Client: The target is a Trm112 family protein from Nitrosopumilus sp.: MKKKMMEILVCPIDKHFPLEIFESNSKKDLVIEGALYCSECSRFYPILEEIPILLPDELRDKKQDLAFLENNKKILPEKIVNNALPWHL

The starting binder is this nanobody: QVQLQESGGGLEQAGDSLRLSCAASGLTDSFKSLGWFRQAPGKEREFVAYILGSKGSTYYTNSVKGRFTISRDNAKNTVYLQMNSLKPEDTAVYYCARNKYGLAFLEDDAFAYWGQGTQVTVSS

The two are predicted to dock like this:
Amino acid sequence: MKKKMMEILVCPIDKHFPLEIFESNSKKDLVIEGALYCSECSRFYPILEEIPILLPDELRDKKQDLAFLENNKKILPEKIVNNALPWHL
Amino acid sequence: QVQLQESGGGLEQAGDSLRLSCAASGLTDSFKSLGWFRQAPGKEREFVAYILGSKGSTYYTNSVKGRFTISRDNAKNTVYLQMNSLKPEDTAVYYCARNKYGLAFLEDDAFAYWGQGTQVTVSS
């Protein structure tokens, strides 16, 4: 995901702008892996292989999301790893 | 310019299987993420399935989980939707789509690349 996309991305649940970004693996202005966070609803959205997963809860995959959190728990903030919606570690 | 072409639609009976194809051209780099949508007559277009990234992570709407499988053949730049255990409720025009930013974001004007659609009709 190019960082300039933060200028247009909104929370898919409540349309909140701007989202917060946390980078786990990035290259200049390109985020390869990381998370987006909505401060209004406390939801996180993975960035996987440069693609932000901005999907509503019913379309999210719990097993994939928990695996993502487990793999990134040392880098991502506790508010995402341990407290975010739709699920956390 | 990205172009998407669906094929494989047809008339099936309930319980049958059908495989849709979406051939993509004009992909230059990270356009490895494609989704399937469907629209029944008089209804809003709804998300069906999405495949993303080189790892091939998949996402499905609840009404098709366990029956439909999305897959990809990168050598052919083609995405497939295998539809098993078809129901009359699956009757729709099926569209292959991609948003202009390569995002998995379903509810916005961000989707800029759509195929022309292929009709799937399932009779009881």

Where does it sit?

Consultant: Mainly on the target's largely hydrophobic stretch from L48 to L55, with M5, P12, L59 and Q64 also at the site. The binder approaches chiefly through CDR2 and CDR3, and its numbering is sequential along the chain. All structures and binding effects here are computed estimates, untested by experiment.

Client: The first step changes the binder's CDR2 with S57E and Y59Q. What happens?

Consultant: The pair is predicted to destabilize the complex. Y59 lies against target I53 and L55, while S57 only grazes target Q64. The variant has no reliable modelled placement, so its contacts are unknown. Losing aromatic cover over hydrophobic residues may hurt, but neither change is isolated.

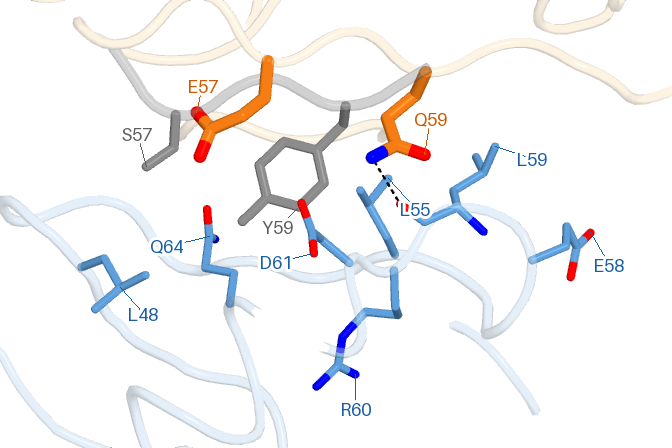
Y59Q and S57E near target L48, L55 and Q64, with old side chains gray, new ones orange and target residues blue. These views use one predicted model apiece and draw its polar contacts as dashes; the text counts only contacts that most of the models share.

Client: And Y101P, in CDR3?

Consultant: It is predicted to be deleterious. Y101 rests on target M5 and I8, and the proline variant's position is uncertain. Proline removes the aromatic ring and restricts the backbone, either of which could matter. The starting design remains the current lead.

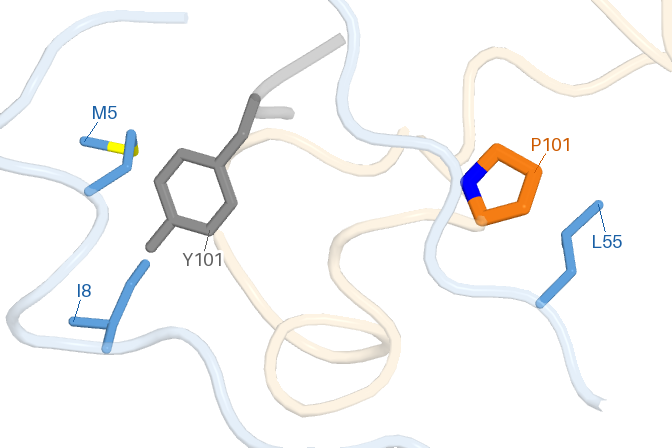
Y101P laid onto the earlier design's pose, near target M5, I8 and L55.

Client: What about L52V in CDR2 with L103F in CDR3?

Consultant: The modelled interaction gets stronger, making this the current lead. V52 keeps leucine's contacts with target I51 and I53. F103 retains target P52 and also reaches M5 and L9, while binder L106 picks up target P56 and L59. The ring's wider hydrophobic reach is a plausible cause, though the changes come together.

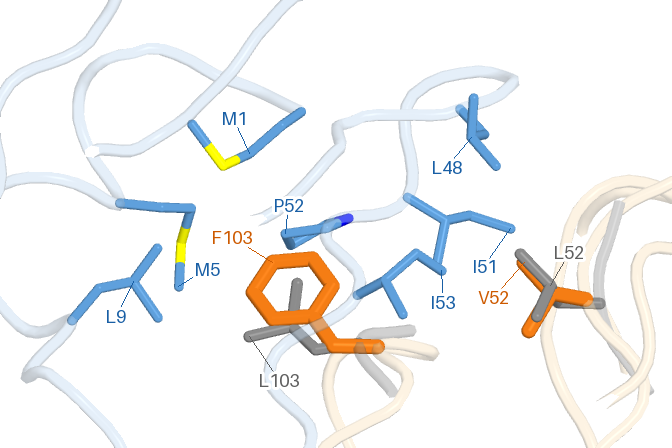
L103F and L52V among target M5, L9, I51, P52 and I53.

Client: How do F31Y in CDR1 and T58D in CDR2 fare?

Consultant: They are predicted to be neutral and are not kept. Y31 gives up phenylalanine's contacts with target E50 and I51. Position 58 still hydrogen-bonds to target Q64 through its backbone, which any similar residue can supply.

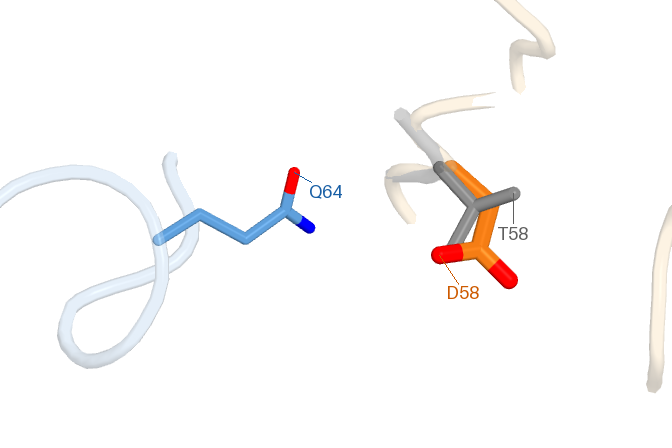
T58D beside target Q64.

Client: Next, K55G in CDR2 with E107L in CDR3?

Consultant: The modelled interaction is about as strong as before, so the current lead stays. G55 loses lysine's packing and backbone hydrogen bond with target E49. Position 107 trades a salt bridge to target K15 for hydrophobic contact with P12. Opposing effects could be cancelling.

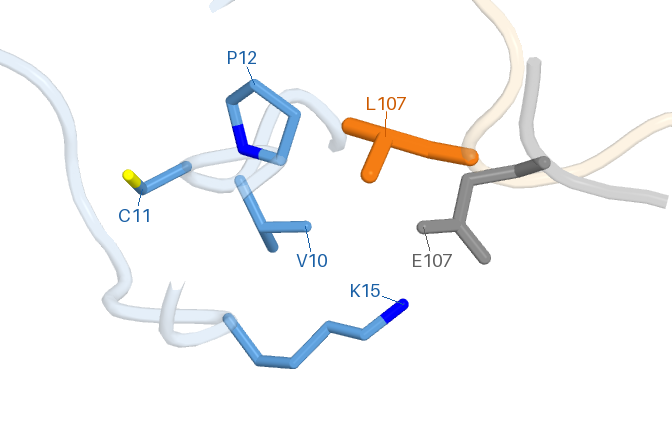
E107L near target P12 and K15.

Client: What do S57G in CDR2 and G102E in CDR3 do?

Consultant: They are predicted to be tolerated, without a gain, and are dropped. Both positions only skim the target before and after, 57 near Q64 and 102 near I51. Binder F105 gains target P12, while binder Y59 loses target D61.

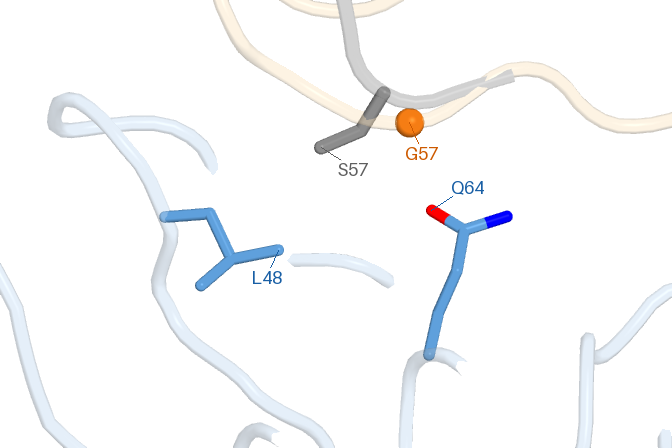
S57G near target L48 and Q64.

Client: And S57Y, G102P and A104L together?

Consultant: These are predicted to stabilize the complex greatly, and all three enter the current lead. Where serine hardly reaches, Y57 lies against target L48, E49 and Q64. L104 keeps alanine's backbone hydrogen bonds to target P52 and L54, and extends its side-chain contact from I53 to L55. P102 makes only glancing contact but may stiffen CDR3.

Binder F105 gains target P12, although contacts with target M5 and P56 disappear. Better hydrophobic coverage probably helps, but the credit is shared.

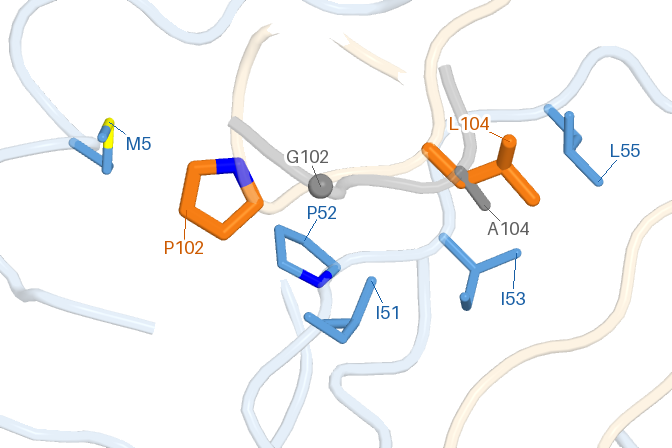
A104L and G102P near target I51, P52, I53 and L55.

Client: What about F31W with F105Y, in CDR1 and CDR3?

Consultant: The predicted effect is neutral, so neither stays. W31 lets go of target I51, suggesting that contact is dispensable. Y105 covers target P12 and L54 just as phenylalanine does, so the added hydroxyl seems to matter little.

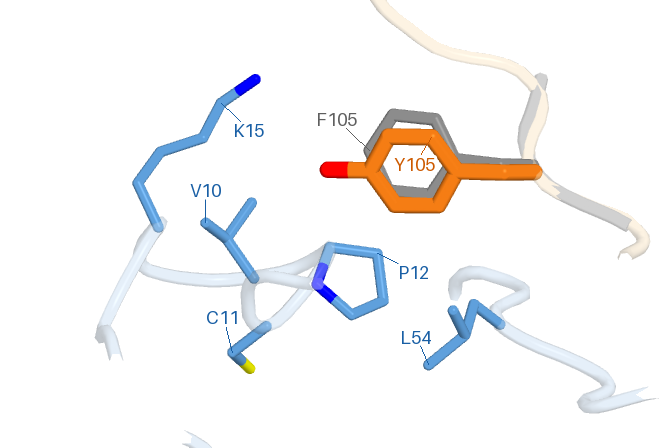
F105Y near target V10, P12 and L54.

Client: Then G53D and Y59M in CDR2, with F105I?

Consultant: That combination is predicted to be severely damaging. D53 puts a negative charge beside target E49, which glycine only brushes. M59 keeps target L55 but loses I53 and D61, and I105 keeps target L54 but loses P12. Binder Y57 leaves target E49 and hydrogen-bonds to D65. Repulsion and the loss of both rings could each contribute.

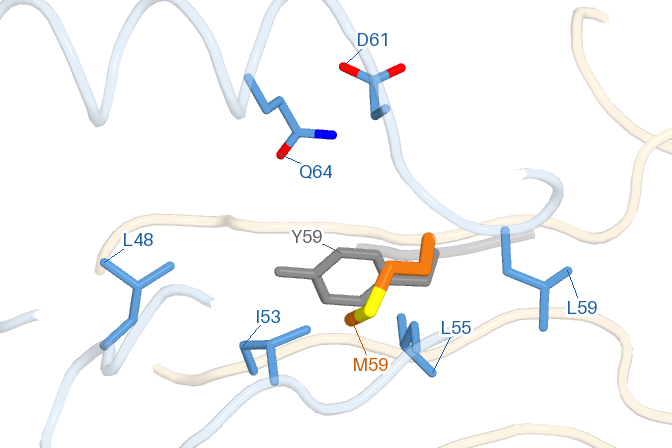
Y59M near target I53, L55 and D61.

Client: How about G53R with Y57E?

Consultant: The modelled interaction gets much weaker. R53 forms a salt bridge with target E49, but binder S54 loses its hydrogen bonds to that residue. E57 retains only target L48 from tyrosine's contacts and brings acid toward an acidic patch. An attractive charge pair apparently cannot make up for the disruption around it.

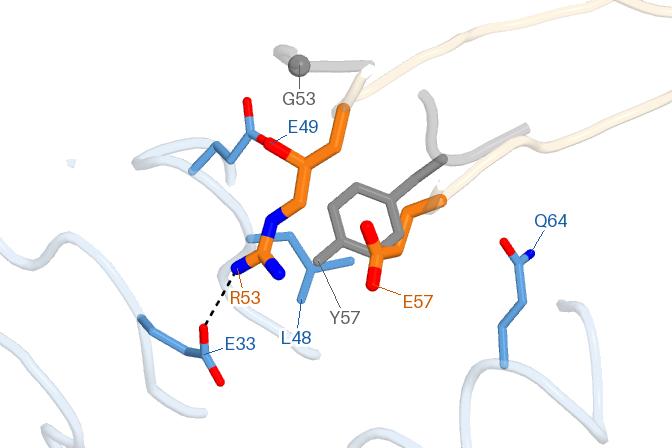
Y57E and G53R near target L48, E49 and Q64.

Client: And G53I alone?

Consultant: It is predicted to be deleterious. Like glycine, isoleucine only grazes target E49, and binder V52 loses target I53. With acidic, basic and hydrophobic replacements all appearing in poorer designs, the loop may need glycine's small size or backbone freedom.

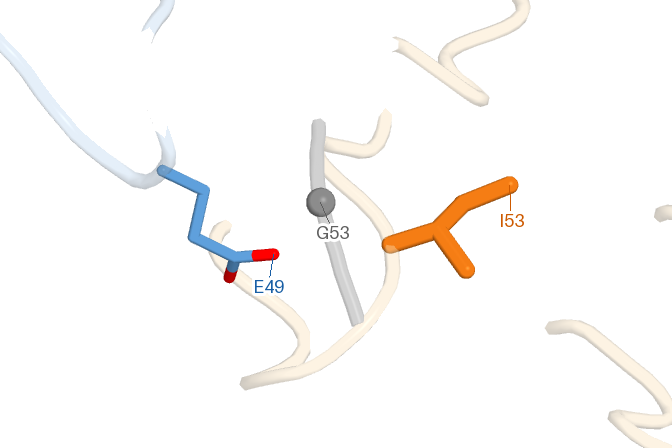
G53I beside target E49.

Client: What does L104G do?

Consultant: The change is predicted to destabilize the complex. Glycine loses leucine's contacts with target I53 and L55 and the backbone hydrogen bond to L54, keeping the one to P52. Binder F105 also slips off target P12. The leucine side chain thus seems both to cover hydrophobic surface and to steady the backbone pairing.

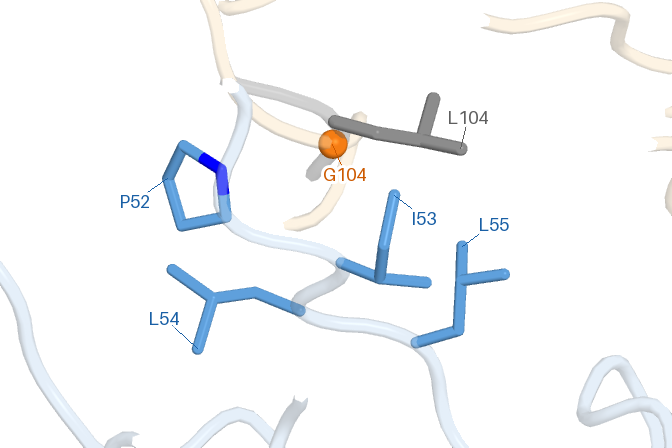
L104G near target P52, I53, L54 and L55.

Client: What about K55G on its own?

Consultant: It is predicted to be beneficial and joins the current lead. The contacts don't explain why: position 55 loses its hold on target E49, and other binder residues lose target I53, L59 and Q64. Glycine might relieve strain in the CDR2 loop, but that is conjecture.

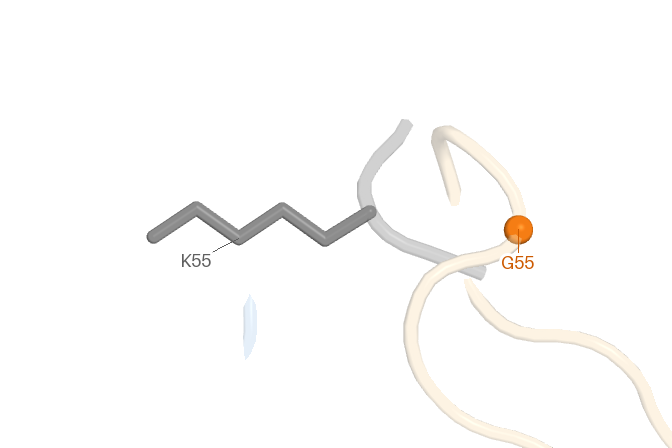
K55G with the old binder laid onto the new pose, and no target residue close enough to be drawn.

Client: Next, S54R in CDR2 with N99R and F105M in CDR3?

Consultant: The modelled interaction gets weaker. R54 keeps the backbone hydrogen bond to target E49 but loses serine's side-chain bond. Position 99 has no lasting target contact either way. M105 holds target L54 but gives up V10 and P12, which the broader ring covers.

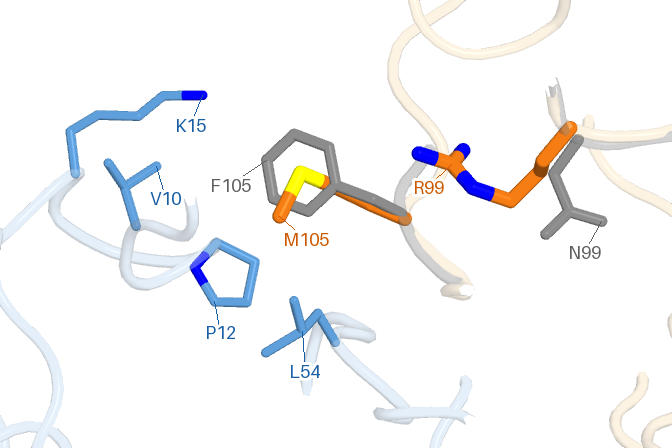
F105M and N99R, with target V10, P12, K15 and L54.

Client: And S54R by itself?

Consultant: It is predicted to be tolerated, with no advantage, so serine stays. The backbone bond to target E49 again survives, and the side-chain bond appears expendable. That points to F105M or N99R for the previous loss, with F105M likelier given its lost contacts.

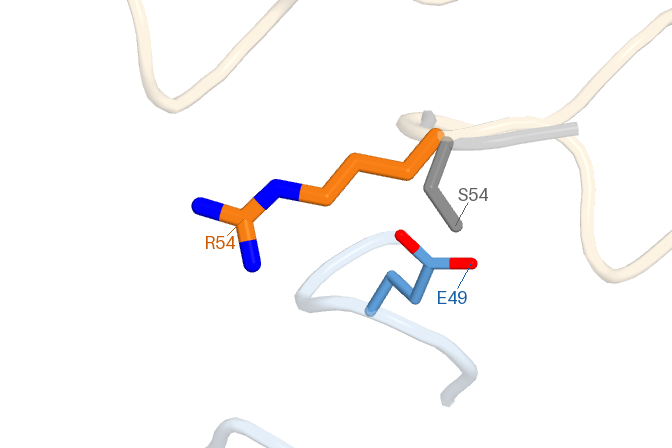
S54R beside target E49.

Client: What about V52L with D109G in CDR3?

Consultant: The pair is predicted to be advantageous and becomes the current lead. Valine here touches only target I51, whereas the restored leucine meets L48, E49 and I53. Binder G53 also gains a backbone hydrogen bond to target E49. Position 109 has no persistent target contact before or after, though an indirect effect remains possible.

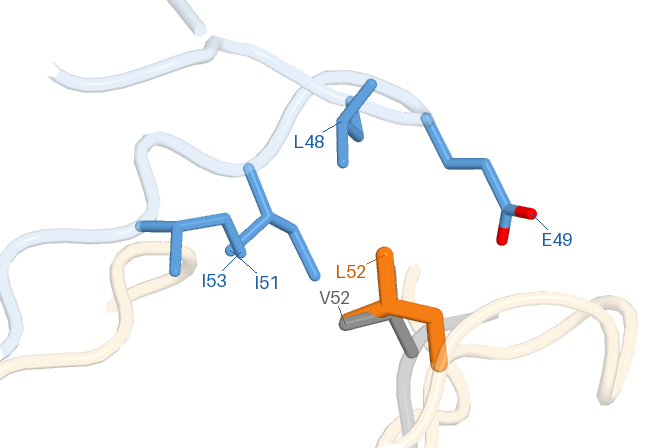
V52L among target L48, E49, I51 and I53.

Client: How do F31I and L106D fare?

Consultant: They are predicted to destabilize the complex. Position 31 shifts from target I51 to E50, and D106 abandons leucine's contact with target L55. Binder F103 loses target L9 and P52, and binder L104 loses its backbone bond to P52. New CDR1 contacts apparently fail to compensate. A charge facing hydrophobic surface is the likelier culprit, since other replacements at 31 appear tolerated.

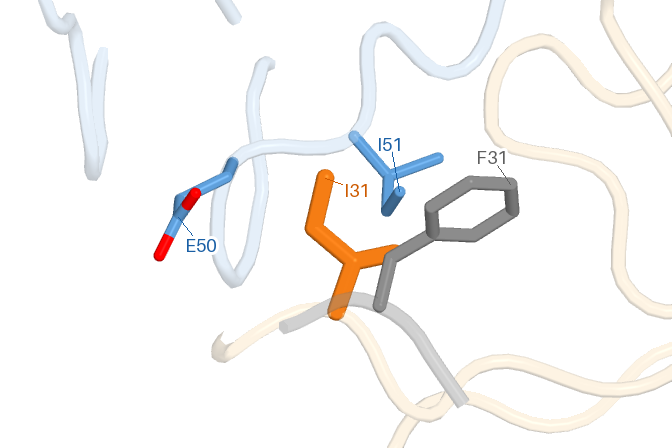
F31I near target E50 and I51.

Client: And Y50H in CDR2 with E107L?

Consultant: The predicted effect is strongly deleterious. H50 loses tyrosine's light touch on target I51. L107 loses the salt bridge to target K15, this time without gaining P12. Binder L52, L104 and F105 also lose their links to target I53, L54 and P12, respectively. Y50 may support the loops, but its role is not isolated, and E107L's earlier neutral result includes K55G, which could mask a cost.

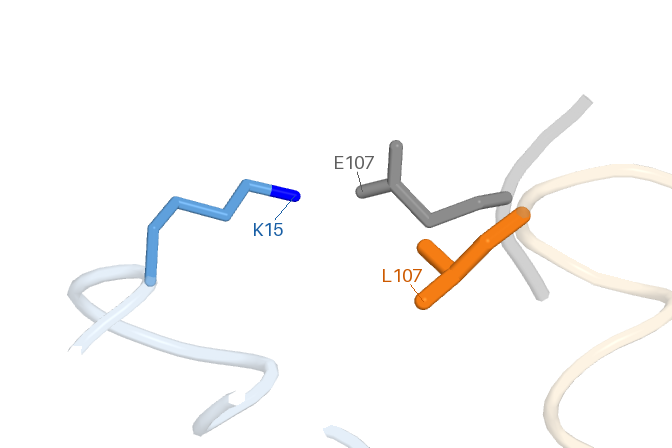
E107L beside target K15.

Client: What about T58S, F103W and L104G?

Consultant: The modelled interaction weakens sharply. S58 preserves the backbone bond to target Q64, and W103 adds target M5 and I8 to L9 and P52. G104, however, merely brushes target P52, losing leucine's packing and backbone bonds. The binder also loses its P12 contact and K15 salt bridge to the target. This fits the predicted harm from L104G alone and leaves tryptophan's own effect unresolved.

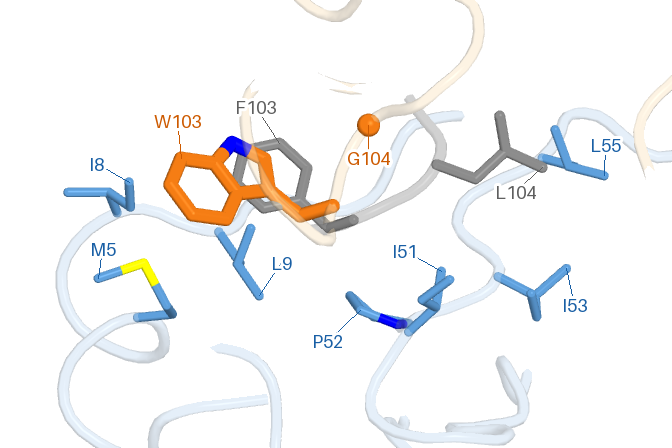
F103W and L104G near target M5, I8, L9, P52, I53 and L55.

Client: Which design comes out best overall?

Consultant: The one from the V52L and D109G step. Relative to the start, it carries K55G, S57Y, G102P, L103F, A104L and D109G, with L52 restored. Its modelled interface is confident, and it is predicted to bind far more strongly.

Its sequence is: QVQLQESGGGLEQAGDSLRLSCAASGLTDSFKSLGWFRQAPGKEREFVAYILGSGGYTYYTNSVKGRFTISRDNAKNTVYLQMNSLKPEDTAVYYCARNKYPFLFLEDGAFAYWGQGTQVTVSS

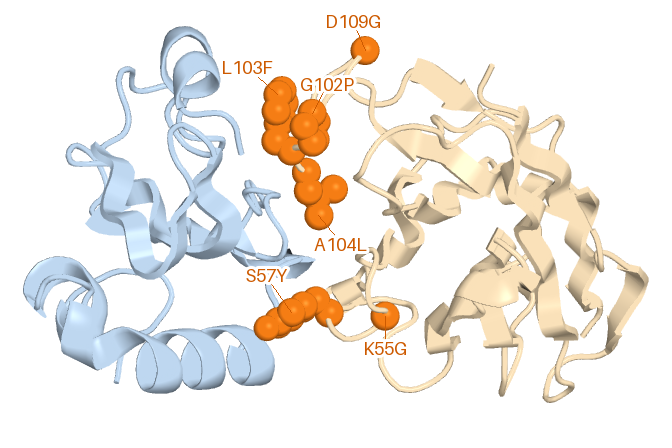
The whole final complex, with the target pale blue, the binder pale orange and side chains that differ from the start as orange spheres.

Client: So what does this target want from a binder?

Consultant: The predictions favor hydrophobic coverage around a backbone pairing. In CDR3, binder L104 hydrogen-bonds to target P52 and L54 while its side chain covers I53 and L55, and it has the clearest individual support. Around it, they favor aromatic rings at 103, facing target L9 and P52, and at 105, facing target P12 and L54. Leucine at 106 meets target L55, and glutamate at 107 pairs with target K15.

In CDR2, they favor leucine at 52 and tyrosines at 57 and 59, spanning target L48, E49, I53 and L55, with glycines at 53 and 55. Binder positions 54 and 58 bond to target E49 and Q64 through their backbones and, like 31, appear to accept some variation.

The predictions argue against glycine at 104, proline at 101 and a side chain at 53. More tentatively, because these changes come in groups, they disfavor acids at 57 or 106, non-aromatic residues at 59 or 105, and histidine at 50.